User: A tyrosine sits on a helix amid the site I'm studying, on an integrase DNA-binding domain-containing protein from Eubacteriales.

The target's sequence is: MPKVRKDNKGRNLRPGETQRSDGSYMFVYKLGKKKKYIYDFDLASLRAKEKVLNRDSDDGIRTQEAMKITLNDMFKVLMDTKIQLKASTRANYEYLWNNYVKDEPFANIPLPNIRKSDILTFYTKLLKKGFAINSLESINNLIHPTLELAVDDDYIRKNPSKGVYRSLKTEGAGAPPKKRIALTMTQQKNFLRFISKSPMYSTGCLSWSCCSVQECVLRNVLA

The starting 65-residue minibinder is: SKLEKAYDALKEMFMELDKAYKKQMKKYEKEGDEKKMIKLEKEHFNYFMMYMKIMQILEKLIENQ

Modelled complex:
């Protein structure tokens, strides 16, 4: 028998939909073996929730939650998971993010809205300012893992930063710098020259402390 | 240790440098001197990269002493 259940306004209710005694609407569904319920006082609004719920359930993607989470929020989550970081490394990562990424438009929009072109545009902007391609590696090493965590946590389907840095580096034809425990004499000389020649850095920093730091670096890092 | 004293001194030096950098950037912004702002930003970024490498090296040396 094709009996159609109706609400108090005569509208047909779909399978799983019920109007409660207070006039609100309920939709029951299963997530695994558990029954779950959603509610709304408006039938059209409930059905909008049903549509999103069915898509997210089928794909395993938490799109509705992800629309409330920005890249900046996700970076905080990533940093909270890195309990093994040395204090200096943690402080350095947070400094880089806060000074170069945090205020960018793409860092302040919902995760699902971040596009590969947003990240490409950001990196290209830094290159046009004269940043070296290898210097961007330190920033990419924060953005890419942050977005990988968003994928791993099912907030987004794909990592929009995948391949972006690599493609820019290939076009720039640079070999990755080798990490060394000790600074080269050239690096040490450039560091000291940079500090000494900058009027702001000379005035603000070097007048009282730089000589003792230079001596310690020379004795313990370069020797 | 002398390594720990050097680590702390370098950290303090960078904190003071960063304050001076931000003050100077605000000054250039008020003057509308975009060319000097871009140059200073690039220089400070390079300084931070060198600072970060030195701090990582010092931290490893302290860990291994």
């Amino acid at each position: 028998m094709p009996k159609v259940r109706k609400d108090n306004k005569g509208r047909n209710l779909r399978p799983g939909e019920t109007q409660r005694s207070d006039g609100s609407y309920m939709f029951v569904y299963k997530l695994g073996k558990k029954k779950k319920y959603i509610y709304d006082f408006d039938l059209a609004s409930l059905r909008a929730k049903e549509k999103v719920l069915n898509r997210d359930s089928d794909d395993g993607i938490r799109t509705q939650e992800a629309m409330k989470i920005t890249l900046n929020d996700m970076f905080k989550v990533l940093m909270d998971t890195k309990i093994q970081l040395k204090a200096s490394t943690r402080a350095n990562y947070e400094y880089l993010w806060n000074n170069y990424v945090k205020d960018e438009p793409f860092a302040n929009i919902p995760l699902p809205n971040i596009r590969k072109s947003d990240i490409l545009t950001f990196y290209t902007k830094l290159l046009k300012k004269g940043f070296a391609i290898n210097s961007l590696e330190s920033i990419n090493n924060l953005i890419h893992p942050t977005l990988e965590l968003a994928v791993d946590d099912d907030y987004i389907r794909k990592n929009p930063s995948k391949g972006v840095y690599r493609s820019l580096k290939t076009e720039g034809a640079g070999a990755p710098p080798k990490k060394r425990i000790a600074l080269t004499m050239t690096q040490q000389k450039n560091f000291l020259r940079f500090i000494s020649k900058s009027p702001m850095y000379s005035t603000g920093c070097l007048s009282w402390s730089c000589c003792s730091v230079q001596e310690c670096v020379l004795r313990n890092v370069l020797a | 240790s002398k390594l720990e004293k050097a680590y702390d001194a370098l950290k303090e030096m960078f904190m003071e440098l960063d304050k001076a950098y931000k003050k100077q950037m605000k000054k250039y912004e008020k003057e509308g001197d975009e060319k000097k702002m871009i140059k200073l930003e690039k220089e400070h970024f390079n300084y931070f990269m060198m600072y970060m490498k030195i701090m990582q090296i010092l931290e490893k040396l302290i860990e291994n002493q």

How do they meet?

Advisor: That tyrosine is the target's Y95, which the binder's two helices reach through F14, D18, H44 and F48. Nearby, binder F45 rests against target Y100, F131, S135 and I139. All structures and outcomes here are computed, so they are plausible but untested by experiment.

User: For the first round, what would you anticipate from M13Q+L17D?

Advisor: A predicted improvement, so this becomes the working design. On helix 1, M13 only grazes target F191, I195 and C205, whereas Q13 settles against G204. D17 keeps the leucine's contact with target Y201. The binder shifts, losing some contact with target S88. Polar side chains may suit this edge, but neither edit can be credited alone.

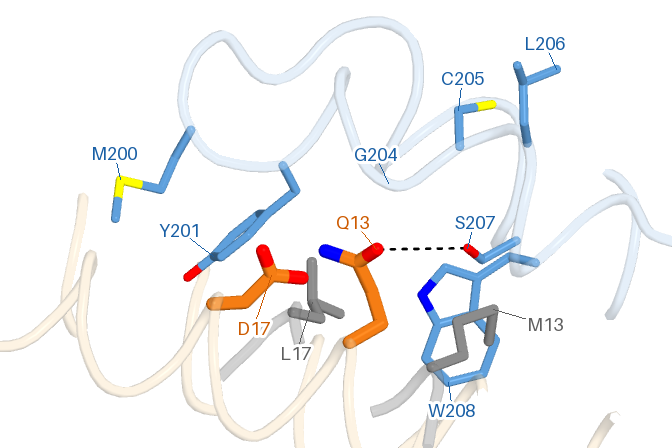
M13Q+L17D near target Y201 and G204, with old side chains in gray, new ones in orange and target residues in blue. These views use one predicted model apiece and draw its polar contacts as dashes; only those that persist from model to model count as bonds in the text.

User: Would ordering M55T give me a better binder?

Advisor: Yes, a better one is predicted, and the edit is kept. M55, on helix 2, has no stable partner, while T55 hydrogen-bonds to target N92. A short side chain with a hydroxyl probably suits that amide better than a flexible, nonpolar one.

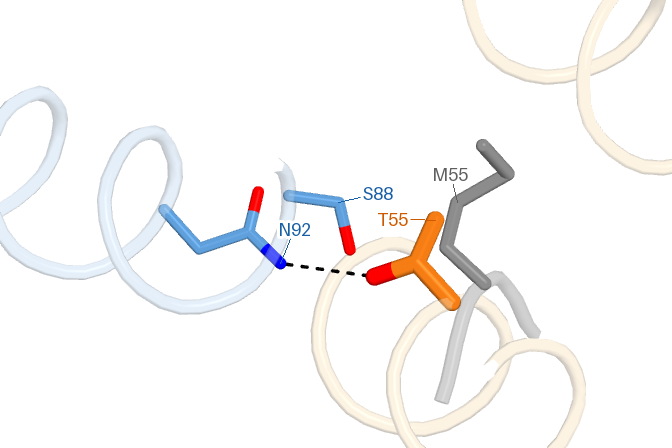
M55T beside target S88 and N92.

User: Can A6V be regarded as beneficial?

Advisor: No, it is predicted to be inconsequential and is left out. A6 has no lasting contact in the working design. Valine reaches from helix 1 to target S212 and V213, and binder L10 picks up S207 and V213, yet the extra packing brings no evident gain.

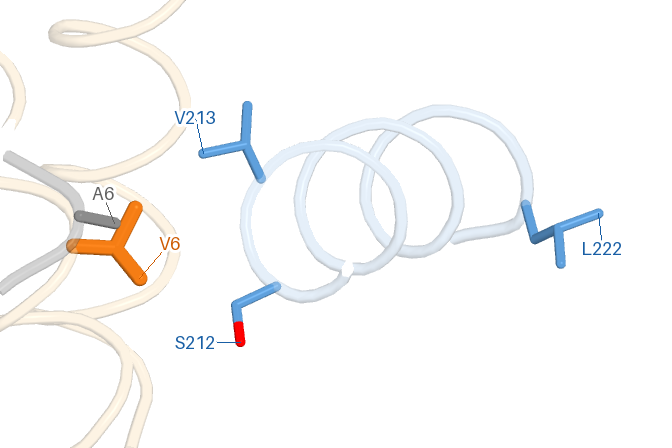
A6V with target S212, V213 and L222.

User: Could A6M+M49L boost binding?

Advisor: Yes, the prediction is stronger binding, and both edits join the working design. The long M6 reaches target L192, while position 49 on helix 2 moves from target S138 to S135. Binder F45 gains a backbone hydrogen bond to target Y100, and binder M50 and I54 meet V213. Snugger nonpolar packing may explain it, though each edit's share is unknown.

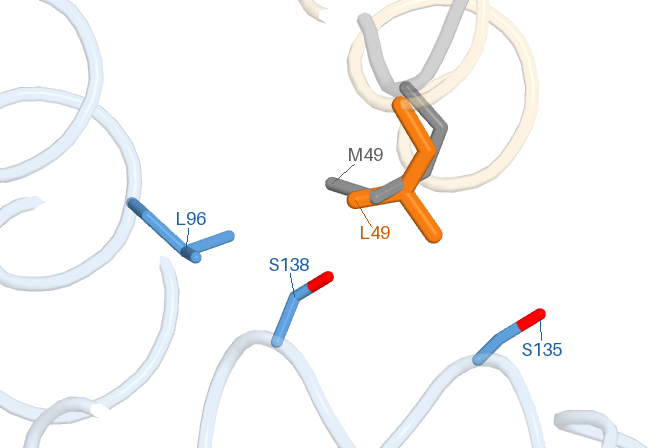
M49L near target L96, S135 and S138.

User: What would you expect from F14V+F45D?

Advisor: A large predicted decline, so neither stays. F14 lies against target Y95, and F45 nestles among L96, Y100, F131, S135 and I139. The variant has no reliable modelled placement, so its contacts are unknown. Putting a charge into that mostly hydrophobic pocket is probably costly, but shrinking F14 could also contribute.

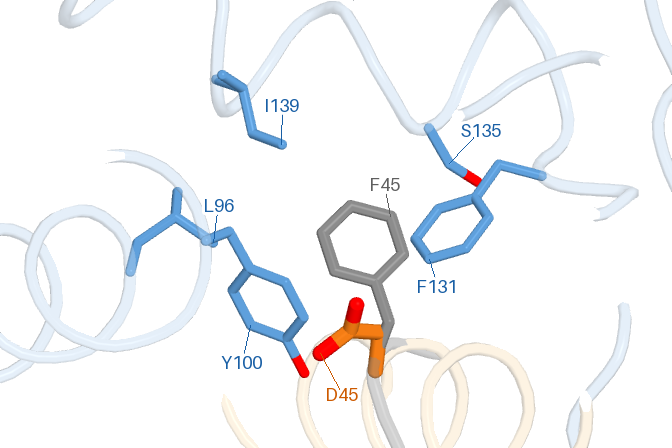
F45D, with the variant laid onto the earlier design's pose, among target L96, Y100, F131, S135 and I139.

User: Would I get a better binder with L10R+E41L?

Advisor: No, a predicted equivalent, so the working design stands. R10 keeps the leucine's packing on target I195 and hydrogen-bonds to its backbone, while binder Q13 loses that residue. On helix 2, L41 gives up the salt bridge to target K129 but keeps F131 and adds Y100. These gains and losses may cancel.

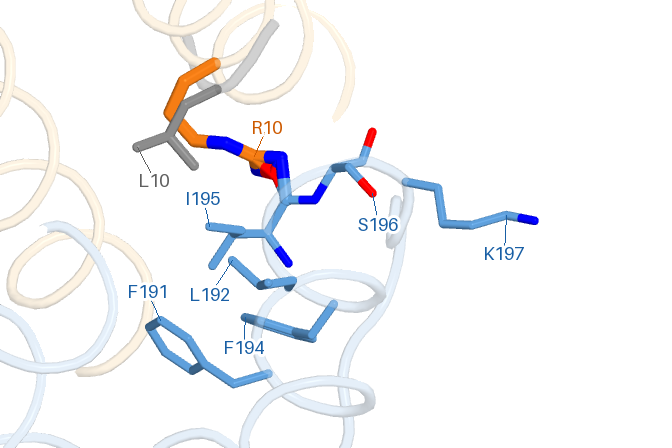
L10R near target F194, I195 and S196.

User: Is Y7L+H44F beneficial for engaging the target?

Advisor: No, it makes no real difference in the prediction and is set aside. Either residue at position 7 only brushes target S88. H44 hydrogen-bonds to target Y95 and Y201, which phenylalanine cannot do, and F44 merely skims Y95 and Y100. As the binder moves, its K11 and E59 gain hydrogen bonds with S88, perhaps compensating.

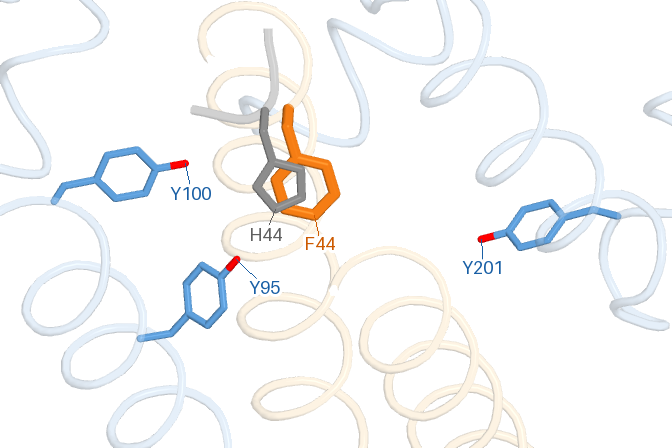
H44F among target Y95, Y100 and Y201.

User: Might E41D+L49T strengthen binding?

Advisor: No, predicted binding falls sharply, and both are discarded. D41 keeps the salt bridge to target K129 but loses F131, and T49 loses the leucine's contact with S135. The binder also slips from target I195, V213 and Q214. Since L41 is tolerated alongside R10 without that bridge, packing around binder F45 may matter more than charge, though either edit could be responsible.

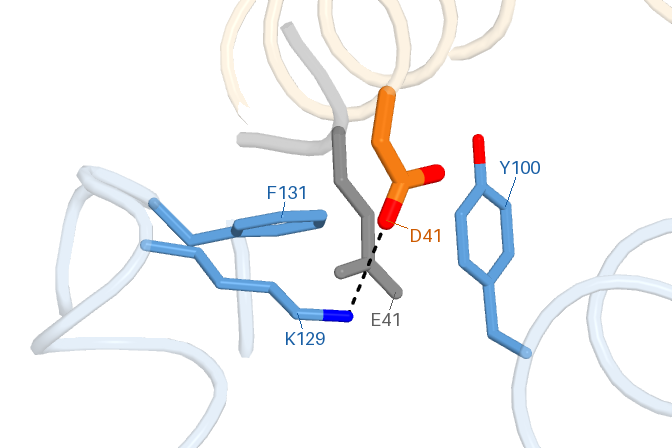
E41D beside target Y100, K129 and F131.

User: What do you anticipate for K42L+I54V?

Advisor: Essentially no predicted change, so neither is adopted. L42 lies on the target's G130 and F131 loop just as lysine does, suggesting the charge is dispensable. Further along helix 2, the smaller V54 trades target F191 and V213 for W208. The binder resettles, apparently exchanging comparable contacts.

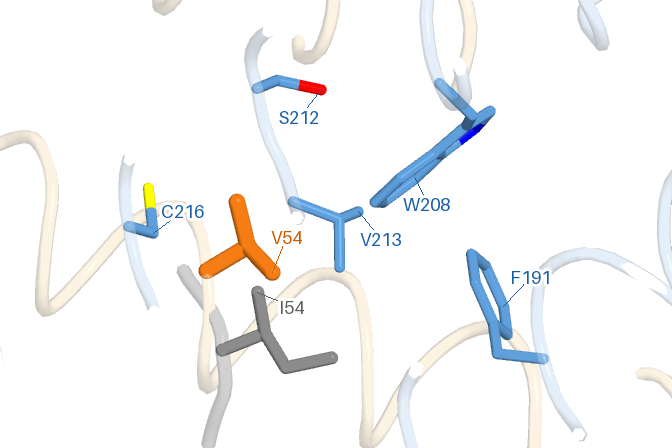
I54V near target F191, W208 and V213.

User: Would F14Y be worth ordering?

Advisor: No, it is predicted to be a worse binder and is dropped. Y14 still packs against target Y95 and even adds a hydrogen bond to it. However, the pose changes, and binder Q13, M50 and I57 lose target I195, V213 and Q214. Accommodating the hydroxyl may cost more than its bond returns.

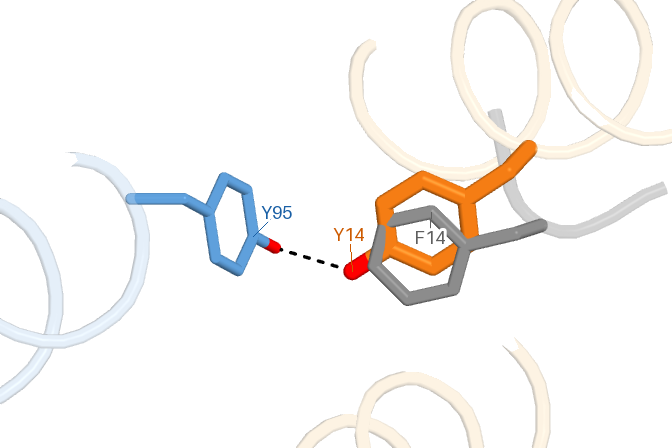
F14Y next to target Y95.

User: Does N64L count as beneficial?

Advisor: No, its predicted effect is negligible, so N64 stays. Neither side chain holds on to the target from this end of helix 2. Binder M50 and I54 drift off target V213 without apparent cost.

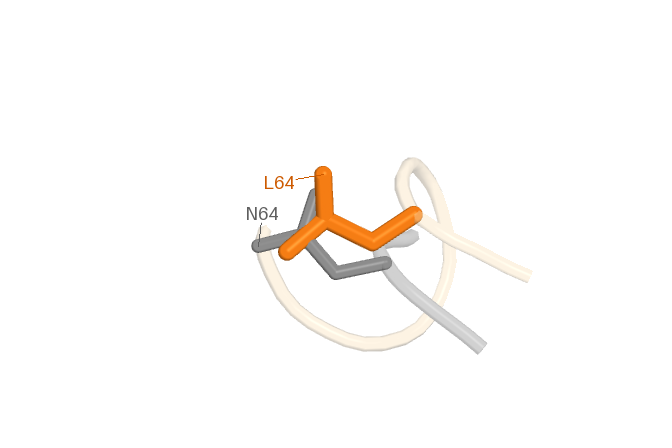
N64L, with no target residue close enough to be drawn.

User: Could Y21F+K22E tighten binding?

Advisor: No, the pair is predicted to weaken it and is not kept. On helix 1, Y21 lightly touches target M200 and Y201, and F21 only M200. K22 hydrogen-bonds to target N99, whereas E22 finds no regular partner. Losing that bond may hurt, but the missing hydroxyl and a shifted pose cloud the cause.

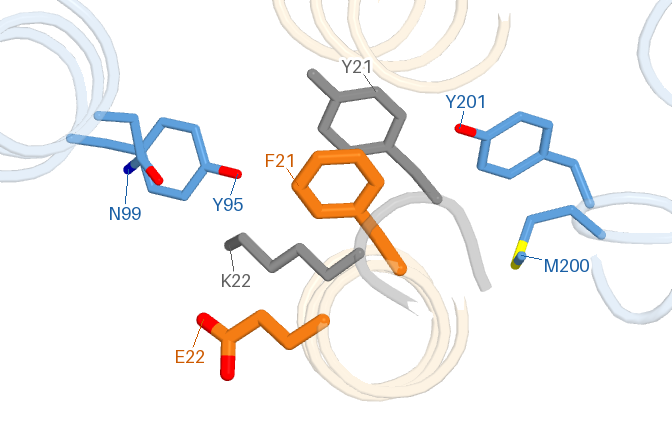
Y21F+K22E near target Y95, N99, M200 and Y201.

User: What outcome would you expect for E63D?

Advisor: About the same predicted binding, so the working design is unchanged. Near the end of helix 2, both acids form a salt bridge with target K86. The pose adjusts, and this loop lysine seems to accept either length.

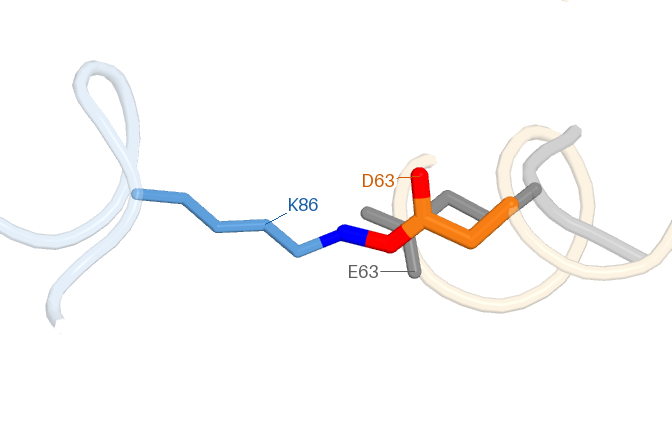
E63D beside target K86.

User: Would K42V+E43A+E59D+E63D give me a better binder?

Advisor: Yes, according to the prediction, and all four helix 2 edits are carried forward. V42 keeps target G130 and F131, while A43 gives up the glutamate's contact with L206. D59 retains the hydrogen bond to target S88 and adds packing on K86, which D63 still pairs with. The binder shifts, bringing its Y7 against S88. Shorter side chains may seat it more neatly, but only E63D has been seen alone, with no gain.

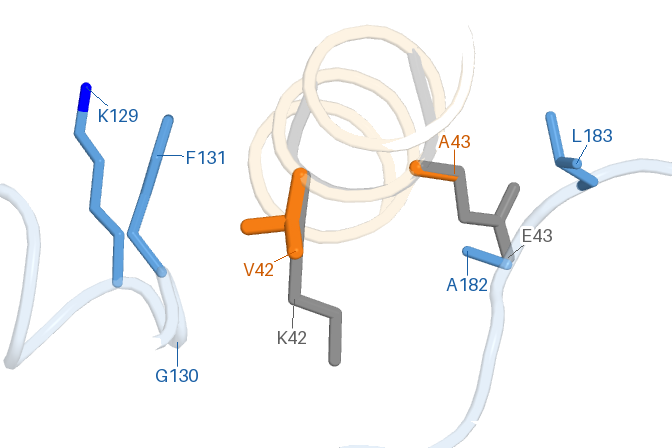
K42V+E43A, with the old binder laid onto the new pose, near target K129, G130, F131 and L183.

User: Can Q13I be considered helpful?

Advisor: No, it is predicted to be neutral and is passed over. Q13 now has no consistent contact, and isoleucine only grazes target I195 as the pose moves, probably too lightly for its hydrophobicity to count.

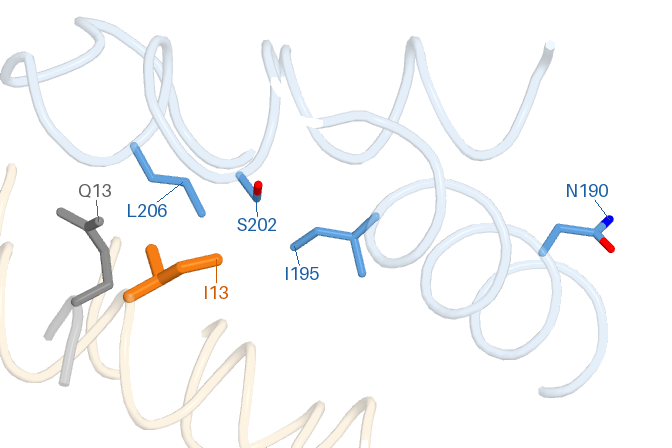
Q13I near target N190, I195, S202 and L206.

User: Could I57T boost binding?

Advisor: No, predicted binding stays level, so I57 remains. By now this helix 2 isoleucine has no firm contact, and threonine just brushes target Q214 and V217 in a shifted pose. There seems to be little packing to lose.

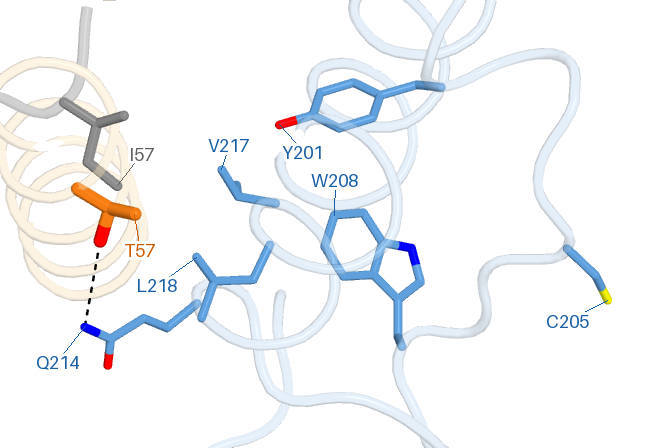
I57T near target W208, Q214 and V217.

User: What would you anticipate from D17M?

Advisor: Essentially no change in predicted binding, so D17 stays. The aspartate no longer contacts the target steadily, while methionine lies against M200 and Y201 as the binder shifts. The contacts don't explain why this brings no gain.

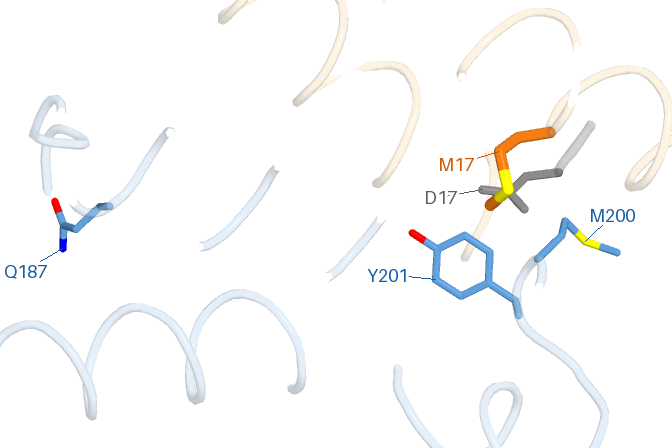
D17M with target Q187, M200 and Y201.

User: Which design is best overall?

Advisor: The working design from round 14, carrying A6M+M13Q+L17D+K42V+E43A+M49L+M55T+E59D+E63D. It is predicted to bind far better than the start, with a confidently modelled interface.

Its sequence is: SKLEKMYDALKEQFMEDDKAYKKQMKKYEKEGDEKKMIKLEVAHFNYFLMYMKITQILDKLIDNQ

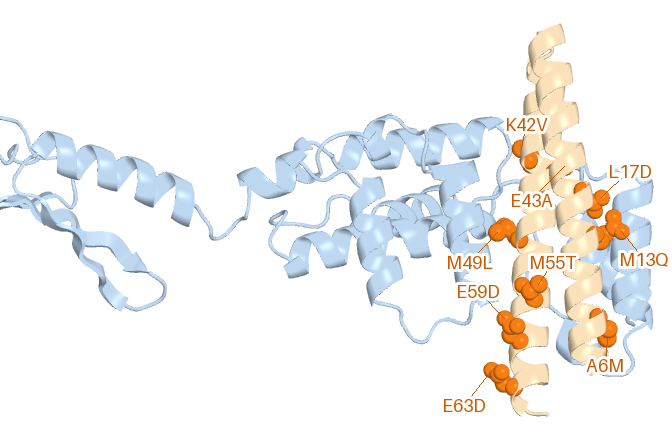
The whole final complex, with the target in pale blue, the binder in pale orange and side chains that differ from the start as orange spheres.

User: So what does this target want from a binder?

Advisor: The predictions favor an aromatic core: binder F45 in the pocket of target L96, Y100, F131 and I139, with F14 and F48 against Y95. Binder D18 and H44 also hydrogen-bond to Y95, though H44 may be replaceable. Around the core, they favor side chains long enough to pack, with binder E41 reaching target F131 and L49 reaching S135. Binder Y47, M50 and I54 cover target F191, although several of these positions are untested.

The polar stretch suits polar partners. Binder T55, bonding to target N92, is the one gain traceable to a single edit, while acids at binder positions 59 and 63 meet target S88 and K86.

The predictions argue against tyrosine at binder position 14, shrinking 14 while charging 45, shortening 41 and 49 together, and Y21F+K22E. Extra hydrophobicity at 13, 17 or 64 brings no predicted benefit, and an added contact is no guarantee of a better design.